Student: What is the target, and where does the binder sit?

Tutor: It is an OB domain-containing protein from durum wheat, possibly just one domain. A 69-residue, two-helix minibinder lies across its strands and neighbouring loops.

Student: Here is the target: MRLRSPLSSVPANRGDGQAADADFLLDSWLGALRDLGGDRGWQQPGIGKIRVDRALDRACRVVGVVTLCTPNGYGDLMLNLKDPSGTIDASVHKKVLSNENLSKGLSVGSVIVLKQVAVLRPSSTVCYLNVTQKNVEKVLFVHLHIILL

And the starting binder: MSEEEKLFLEQTQEFFEIEEKYDEKEEKLEEEYESGLADYEDFKELYNNSVKELKKMQKKYNKLYKELE

Predicted complex (target, then binder):
Amino acid sequence: MRLRSPLSSVPANRGDGQAADADFLLDSWLGALRDLGGDRGWQQPGIGKIRVDRALDRACRVVGVVTLCTPNGYGDLMLNLKDPSGTIDASVHKKVLSNENLSKGLSVGSVIVLKQVAVLRPSSTVCYLNVTQKNVEKVLFVHLHIILL
Amino acid sequence: MSEEEKLFLEQTQEFFEIEEKYDEKEEKLEEEYESGLADYEDFKELYNNSVKELKKMQKKYNKLYKELE
Repeated sequence: MRLRSPLSSVPANRGDGQAADADFLLDSWLGALRDLGGDRGWQQPGIGKIRVDRALDRACRVVGVVTLCTPNGYGDLMLNLKDPSGTIDASVHKKVLSNENLSKGLSVGSVIVLKQVAVLRPSSTVCYLNVTQKNVEKVLFVHLHIILL
Repeated sequence: MSEEEKLFLEQTQEFFEIEEKYDEKEEKLEEEYESGLADYEDFKELYNNSVKELKKMQKKYNKLYKELE
């Protein structure tokens, strides 16, 4: 069973299931692979394999399809990100959302590329990405409308 | 809202406050560096201080989560 954090105000269930395997056929995902050099760009450690310094957890690069996208009670945006290796929840700071083009791009089916993003561990079995503006390298729309930051 | 959820939201807010604080400090340090008033060791110190504060936050919340068990 996938662990769902209390930080997530996201509905617990994507029970329709219609995009799970097809997420990696999305134009946004294929566009991200092309921009990162095809398979070589994708070969960095996957979301399910994030390994970090225990003292300060930073993921060098994370590339993921947004599968859930919900505001939380503090004005931040909660995402679930997926790649072929796994999933992870991410809190996106409200200051990132102040860019209207970026906020429109943070929807289900988009791909986000993150650099040096913090990994927060509320427990031994749960971790999150905490995303600030400096961490967002780019966002690719589900329809290949690319927004560069 | 459960107590665990409340702690997670509080930890996330504290994290964002710490990161914003150090982002602002870094911006000021960049200006000092361009003016010749700061050097690379000042950036290392700033980074180390941010790591210390994040570690203290994580230790605080790890203890609080454990108390909910």

How are replacements judged?

Tutor: All structures and binding effects here are computed predictions, not laboratory measurements. Each binder variant is built on and compared with the incumbent, the best design so far, and only improvements carry forward.

Student: If we change tyrosine 61 to phenylalanine, do we lose affinity?

Tutor: No, predicted affinity rises, so Phe61 is kept. Neither ring, on helix 2, steadily touches the target, so direct contacts don't explain it. The binder shifts, gaining a hydrogen bond from its Thr12 to target Asn130 and losing one from its Gln58 to the target backbone.

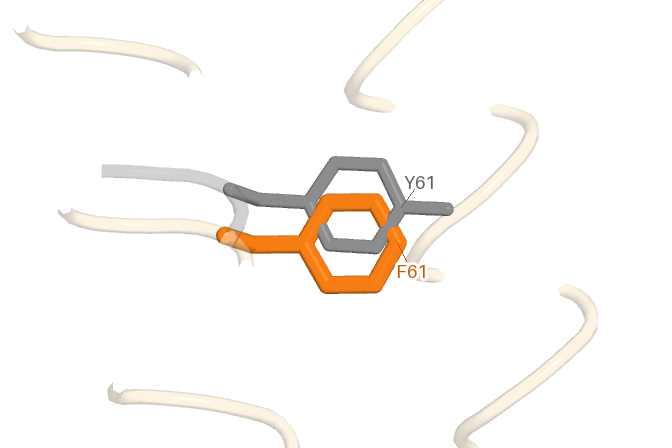
Tyrosine 61 (gray) to phenylalanine (orange), with no target residue (otherwise blue) near enough to draw. Here and below, any dashes link polar atoms that lie close in one sampled model; a bond that most other predictions lack is treated as absent in the text.

Student: I'm considering ordering glutamine 11 to glutamate. Does it bind better or worse than the incumbent?

Tutor: Worse, by prediction. Gln11, on helix 1, rests against target Leu120. A charge beside that hydrophobic residue may be costly here, but the variant has no reliable pose to check.

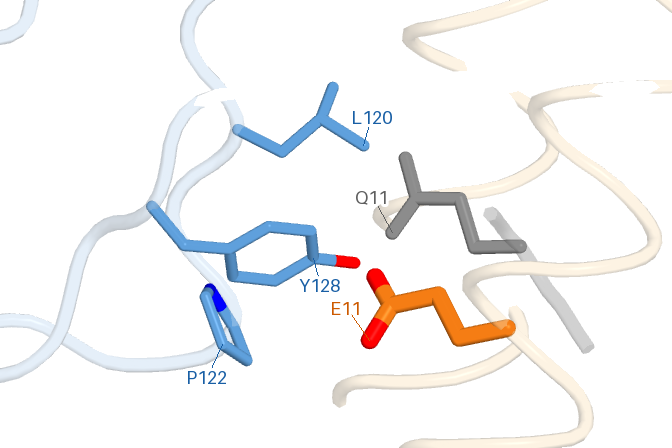
Glutamine 11 to glutamate, with target Leu120, Pro122 and Tyr128.

Student: Is binding lower or higher after phenylalanine 16 to aspartate?

Tutor: Much lower in the model. Phe16 nestles among target residues including Asp76, Ser91, His93 and Asn130. The variant's placement is uncertain, but aspartate probably leaves a gap and repels target Asp76.

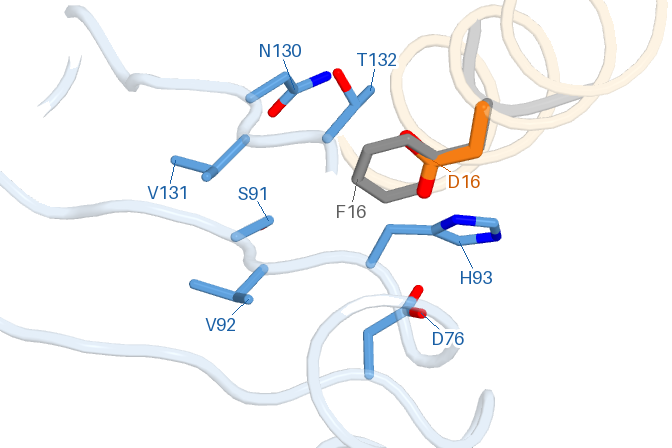
Phenylalanine 16 to aspartate, overlaid on the earlier pose, with target Asp76, His93 and Asn130.

Student: Would you expect glutamine 11 to glutamate plus asparagine 62 to valine to destabilise the complex?

Tutor: Yes, it is likely destabilised. Binder Asn62 has no lasting target contact, and the new contacts can't be read. Glutamate alone already loses ground, and valine doesn't rescue it.

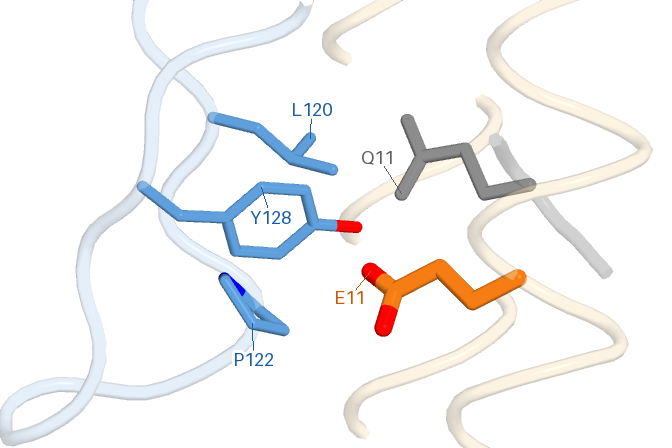
Glutamine 11 to glutamate, near target Leu120, Pro122 and Tyr128.

Student: Does changing glutamine 13 to aspartate cost affinity?

Tutor: Yes, predicted affinity falls sharply. Gln13 lies against target Tyr74 and hydrogen-bonds to target Asp76. No dependable pose emerges, but aspartate is shorter, cannot donate that bond, and presumably sets acid against acid.

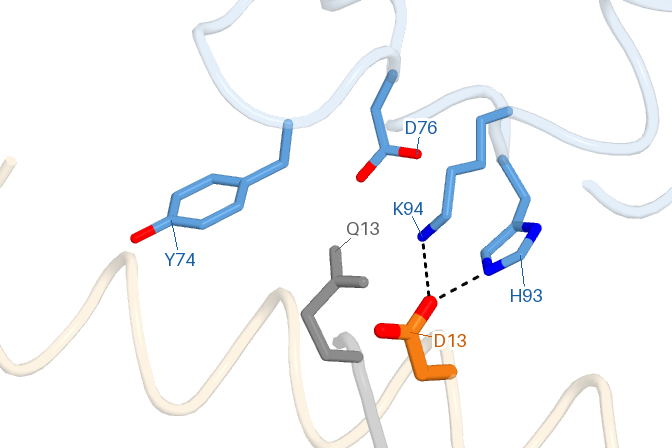
Glutamine 13 to aspartate, with target Tyr74 and Asp76.

Student: Would phenylalanine 15 to isoleucine bind better or worse?

Tutor: Far worse, the model says. Phe15 covers target Leu56, Ala118 and Asn130. Isoleucine is hydrophobic too, so the ring's reach and flat shape probably matter, though the variant can't be placed reliably.

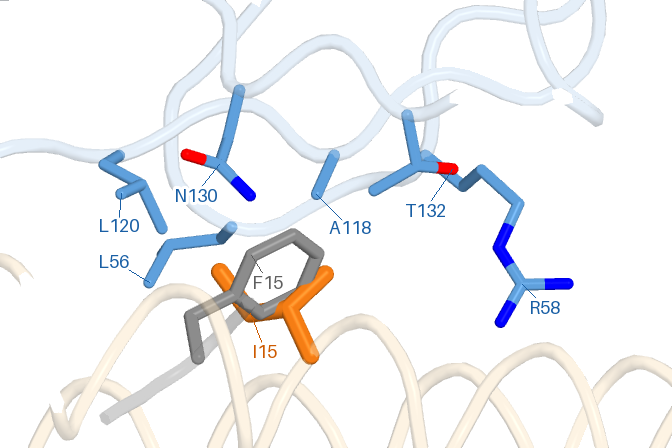
Phenylalanine 15 to isoleucine, with target Leu56, Ala118 and Asn130.

Student: Is binding lower or higher after phenylalanine 8 to lysine?

Tutor: Neither; predicted binding is essentially the same, so the incumbent stays. Phe8 touches target Leu120, Pro122 and Tyr128. In a shifted pose, lysine keeps the latter two and adds a backbone hydrogen bond with that tyrosine. Its long carbon chain may partly substitute for the ring.

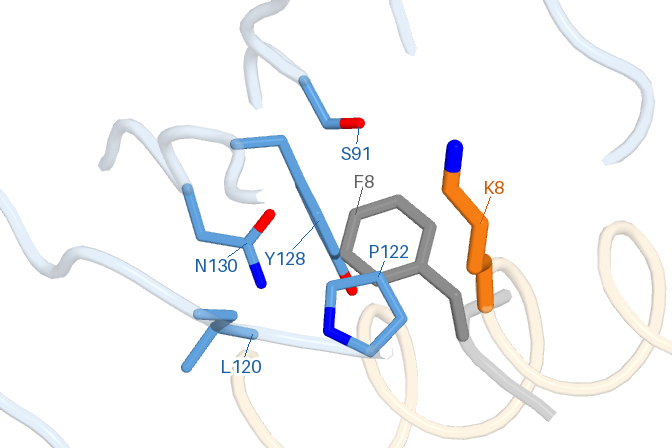
Phenylalanine 8 to lysine, with target Leu120, Pro122 and Tyr128.

Student: Would phenylalanine 8 to lysine plus asparagine 62 to valine destabilise the complex?

Tutor: No, it is predicted to be stabilised, and both carry forward. The binder shifts, and its Lys8 forms a salt bridge with target Asp89 while touching target Tyr128. Binder Val62 gains a hydrophobic contact with target Pro122. Since lysine alone changes little, valine appears to help in its company.

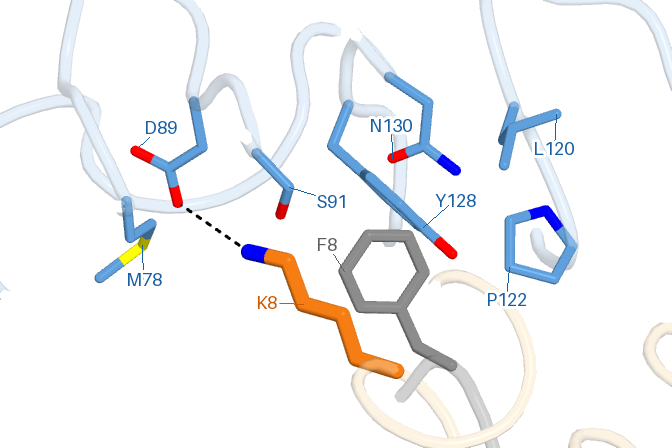
Phenylalanine 8 to lysine, with target Asp89 and Tyr128.

Student: If we change phenylalanine 16 to tyrosine and phenylalanine 61 to alanine, do we lose affinity?

Tutor: Yes, predicted affinity drops steeply, and the pose becomes uncertain. A hydroxyl may crowd the snug site around binder Phe16, while alanine removes a ring that grazes target Pro122. Either could be responsible.

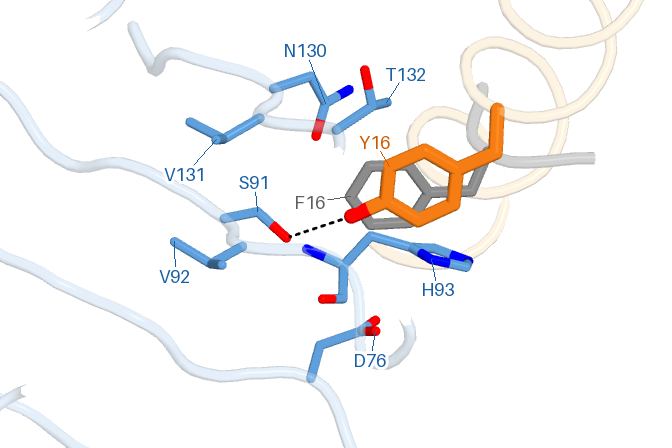
Phenylalanine 16 to tyrosine, with target Ser91, Val92 and Val131.

Student: Before I order phenylalanine 61 to valine, does it bind better or worse?

Tutor: Far worse, as modelled. Phe61 only brushes target Pro122, which hardly explains the loss, and valine's contacts are unresolved. Perhaps the large nonpolar ring supports the packing of the binder's own helices.

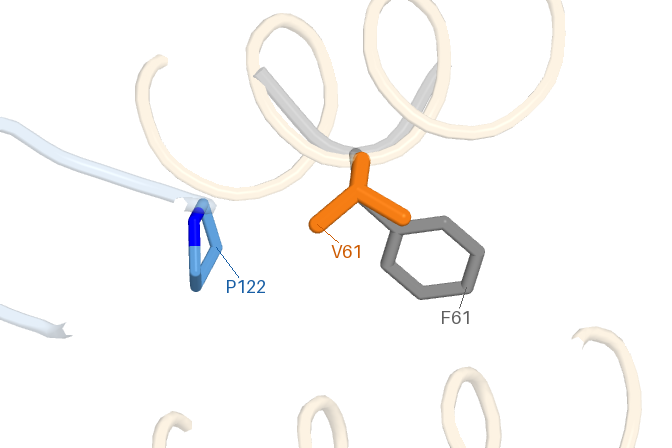
Phenylalanine 61 to valine, with target Pro122.

Student: Is binding lower or higher after glutamine 11 to tryptophan and phenylalanine 16 to asparagine?

Tutor: Much lower, by prediction, with no trustworthy pose. In the incumbent, Gln11 hydrogen-bonds to target Tyr128, and bulky tryptophan might disrupt that. Asparagine probably underfills the space binder Phe16 occupies. The effects can't be separated.

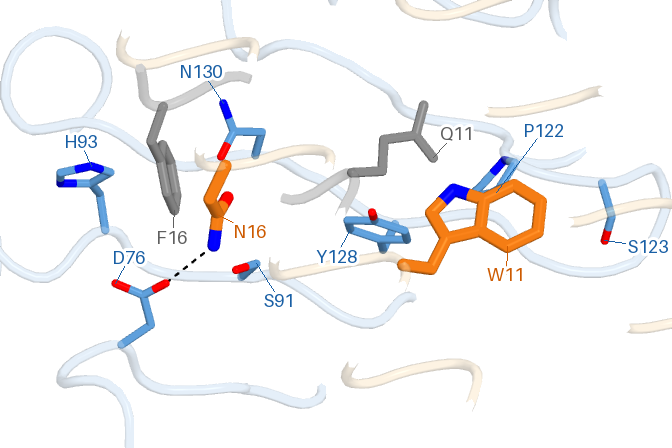
Phenylalanine 16 to asparagine and glutamine 11 to tryptophan, with target His93, Pro122 and Tyr128.

Student: Would you expect tyrosine 65 to serine to destabilise the complex?

Tutor: Yes, a large destabilisation is expected. Tyr65, near the end of helix 2, leans on target Pro122 and Val126, whereas serine scarcely reaches the proline. Uncovering that hydrophobic patch probably outweighs a new hydrogen bond between binder Thr12 and target Tyr128.

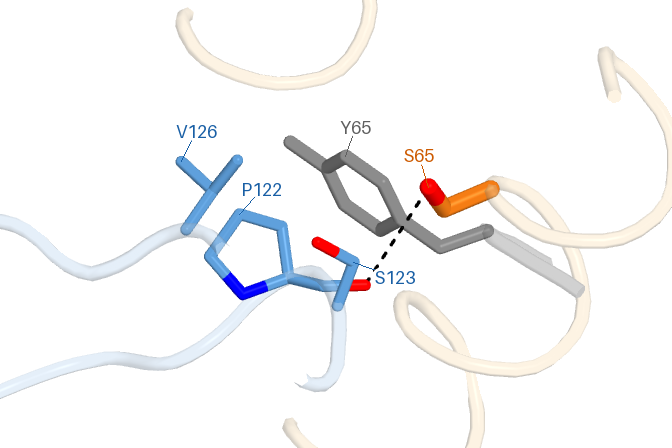
Tyrosine 65 to serine, with target Pro122, Ser123 and Val126.

Student: Do we lose affinity with phenylalanine 15 to tyrosine, phenylalanine 16 to glutamine, glutamate 19 to asparagine and tyrosine 65 to valine?

Tutor: Yes, predicted affinity plunges. The replacements alter aromatic contacts on both helices and remove the charge pairing binder Glu19 with target Arg58. No clear pose results, and no single replacement can be blamed.

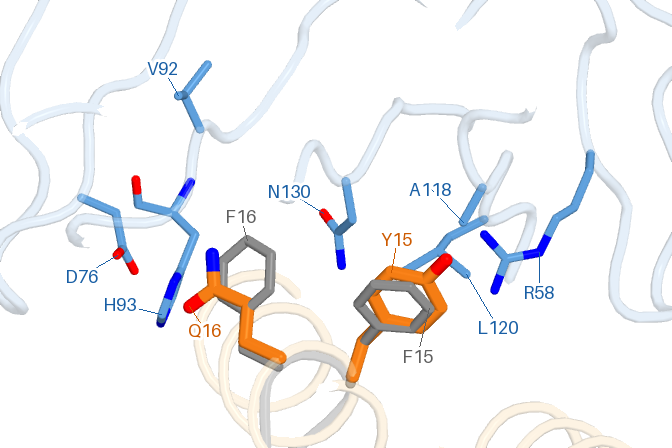
Phenylalanine 15 to tyrosine and phenylalanine 16 to glutamine, overlaid on the earlier pose, with target His93, Ala118 and Asn130.

Student: Suppose I order leucine 9 to serine, threonine 12 to histidine, glutamine 13 to tyrosine and valine 62 to methionine. Better or worse?

Tutor: Far worse in the prediction. Binder Leu9 meets target Asn72 and Tyr74, binder Thr12 and Gln13 supply hydrogen bonds, and binder Val62 touches target Pro122. Shrinking the first and enlarging the others may spoil the fit, though the new arrangement is unclear.

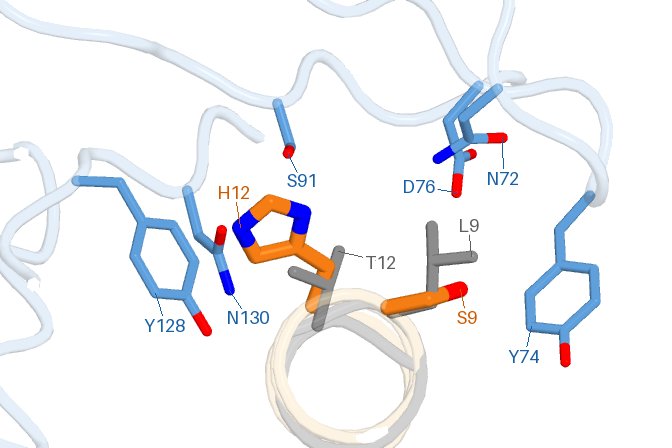
Threonine 12 to histidine and leucine 9 to serine, overlaid on the earlier pose, with target Asn72, Tyr74 and Asn130.

Student: Is binding lower or higher after glutamine 11 to glutamate, glutamate 20 to aspartate, glutamate 45 to lysine and valine 51 to glutamate?

Tutor: Predicted binding is higher, and all four are kept. Binder Val51 had no steady partner, but glutamate there touches target Val52 and Arg54, hydrogen-bonds to the target's Ala55 backbone and pairs with its Arg58. Binder Asp20 retains the salt bridge to target Lys95 and adds a hydrogen bond to target His93. Binder Glu11 keeps glutamine's contacts and adds target Pro122, while position 45 still has no steady partner.

The acids plausibly suit the target's basic residues, but no replacement earns sole credit. Glu11 was unfavourable earlier, so either its context matters or the others offset it.

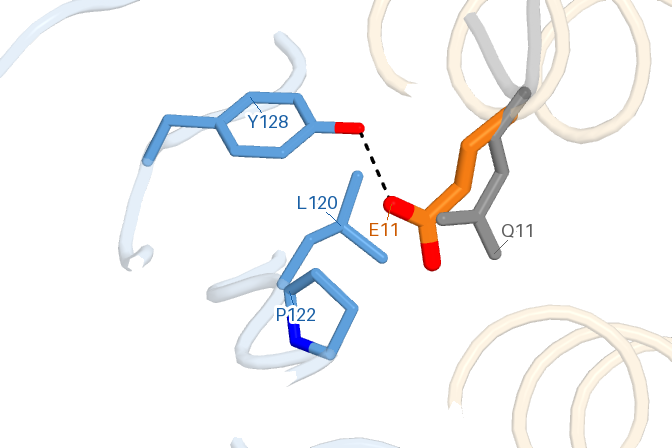
Glutamine 11 to glutamate, beside target Leu120, Pro122 and Tyr128.

Student: Would tyrosine 65 to phenylalanine destabilise the complex?

Tutor: No, stabilisation is predicted, and this becomes the incumbent. The ring stays on target Pro122 and Val126 but leaves target Ser123, and binder Lys8 now reaches that valine too. Taken with serine's result, this suggests the patch favours the ring and has little use for a hydroxyl.

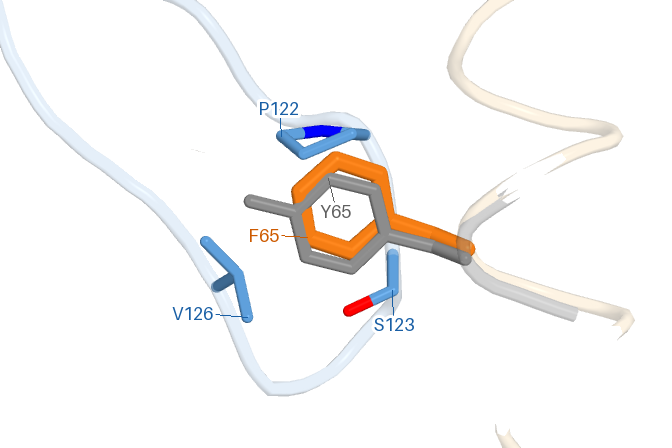
Tyrosine 65 to phenylalanine, with target Pro122, Ser123 and Val126.

Student: If we change glutamate 11 to glutamine, threonine 12 to serine, glutamate 19 to proline and tyrosine 47 to methionine, do we lose affinity?

Tutor: Yes, predicted affinity falls heavily, leaving no convincing pose. Proline cannot pair with target Arg58 and may kink helix 1, while serine may fit less closely against target Asn130. Binder Tyr47 only skims target Val52, and glutamine served at position 11 before, but none is isolated here.

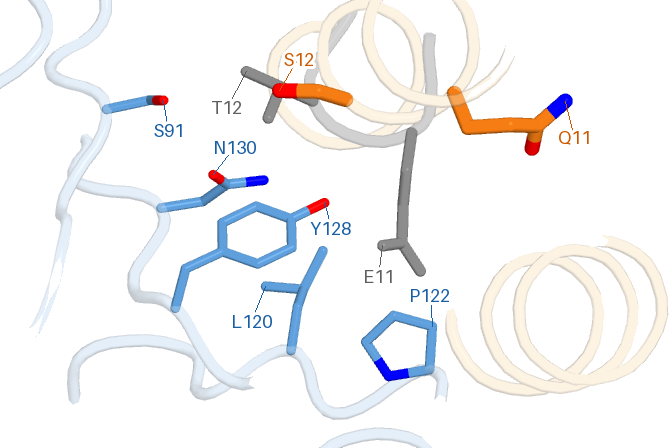
Threonine 12 to serine and glutamate 11 to glutamine, overlaid on the earlier pose, with target Leu120, Tyr128 and Asn130.

Student: Which design is best overall?

Tutor: The one carrying Lys8, Glu11, Asp20, Lys45, Glu51, Phe61, Val62 and Phe65. It is predicted to bind far better than the start, with a confidently modelled interface.

Its sequence is: MSEEEKLKLEETQEFFEIEDKYDEKEEKLEEEYESGLADYEDFKKLYNNSEKELKKMQKKFVKLFKELE

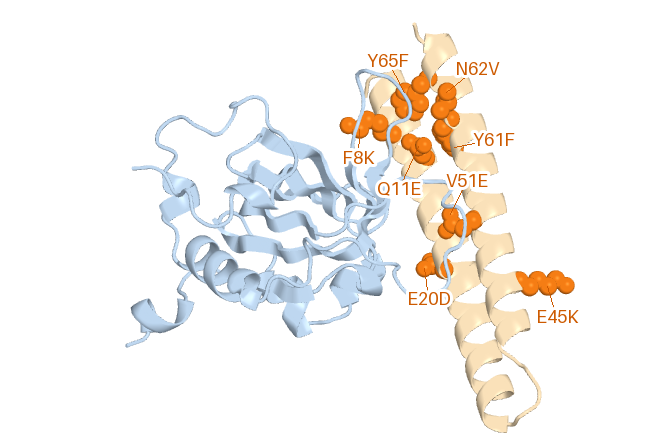
The final complex, with the target pale blue, the binder pale orange and replaced side chains as orange spheres.

Student: So what does this target want from a binder?

Tutor: On helix 1, the predictions favour Phe15 and Phe16 against the target's strands, with Thr12 and Gln13 hydrogen-bonding to target Asn130 and Asp76. Complementary charges surround them: binder Lys8 meets target Asp89, and acids at binder positions 19, 20, 23 and 26 meet target Arg58, Lys95 and Lys134.

On helix 2, they favour nonpolar Val62 and Phe65 over the target's Pro122 loop, and phenylalanine at 61 despite its scant contact. Binder Glu11 and Glu51 are favoured only within a group of replacements.

The predictions argue against replacing Phe15 or Phe16, shrinking the rings at 61 or 65, or putting aspartate beside target Asp76. Less certainly, they also discourage proline within helix 1.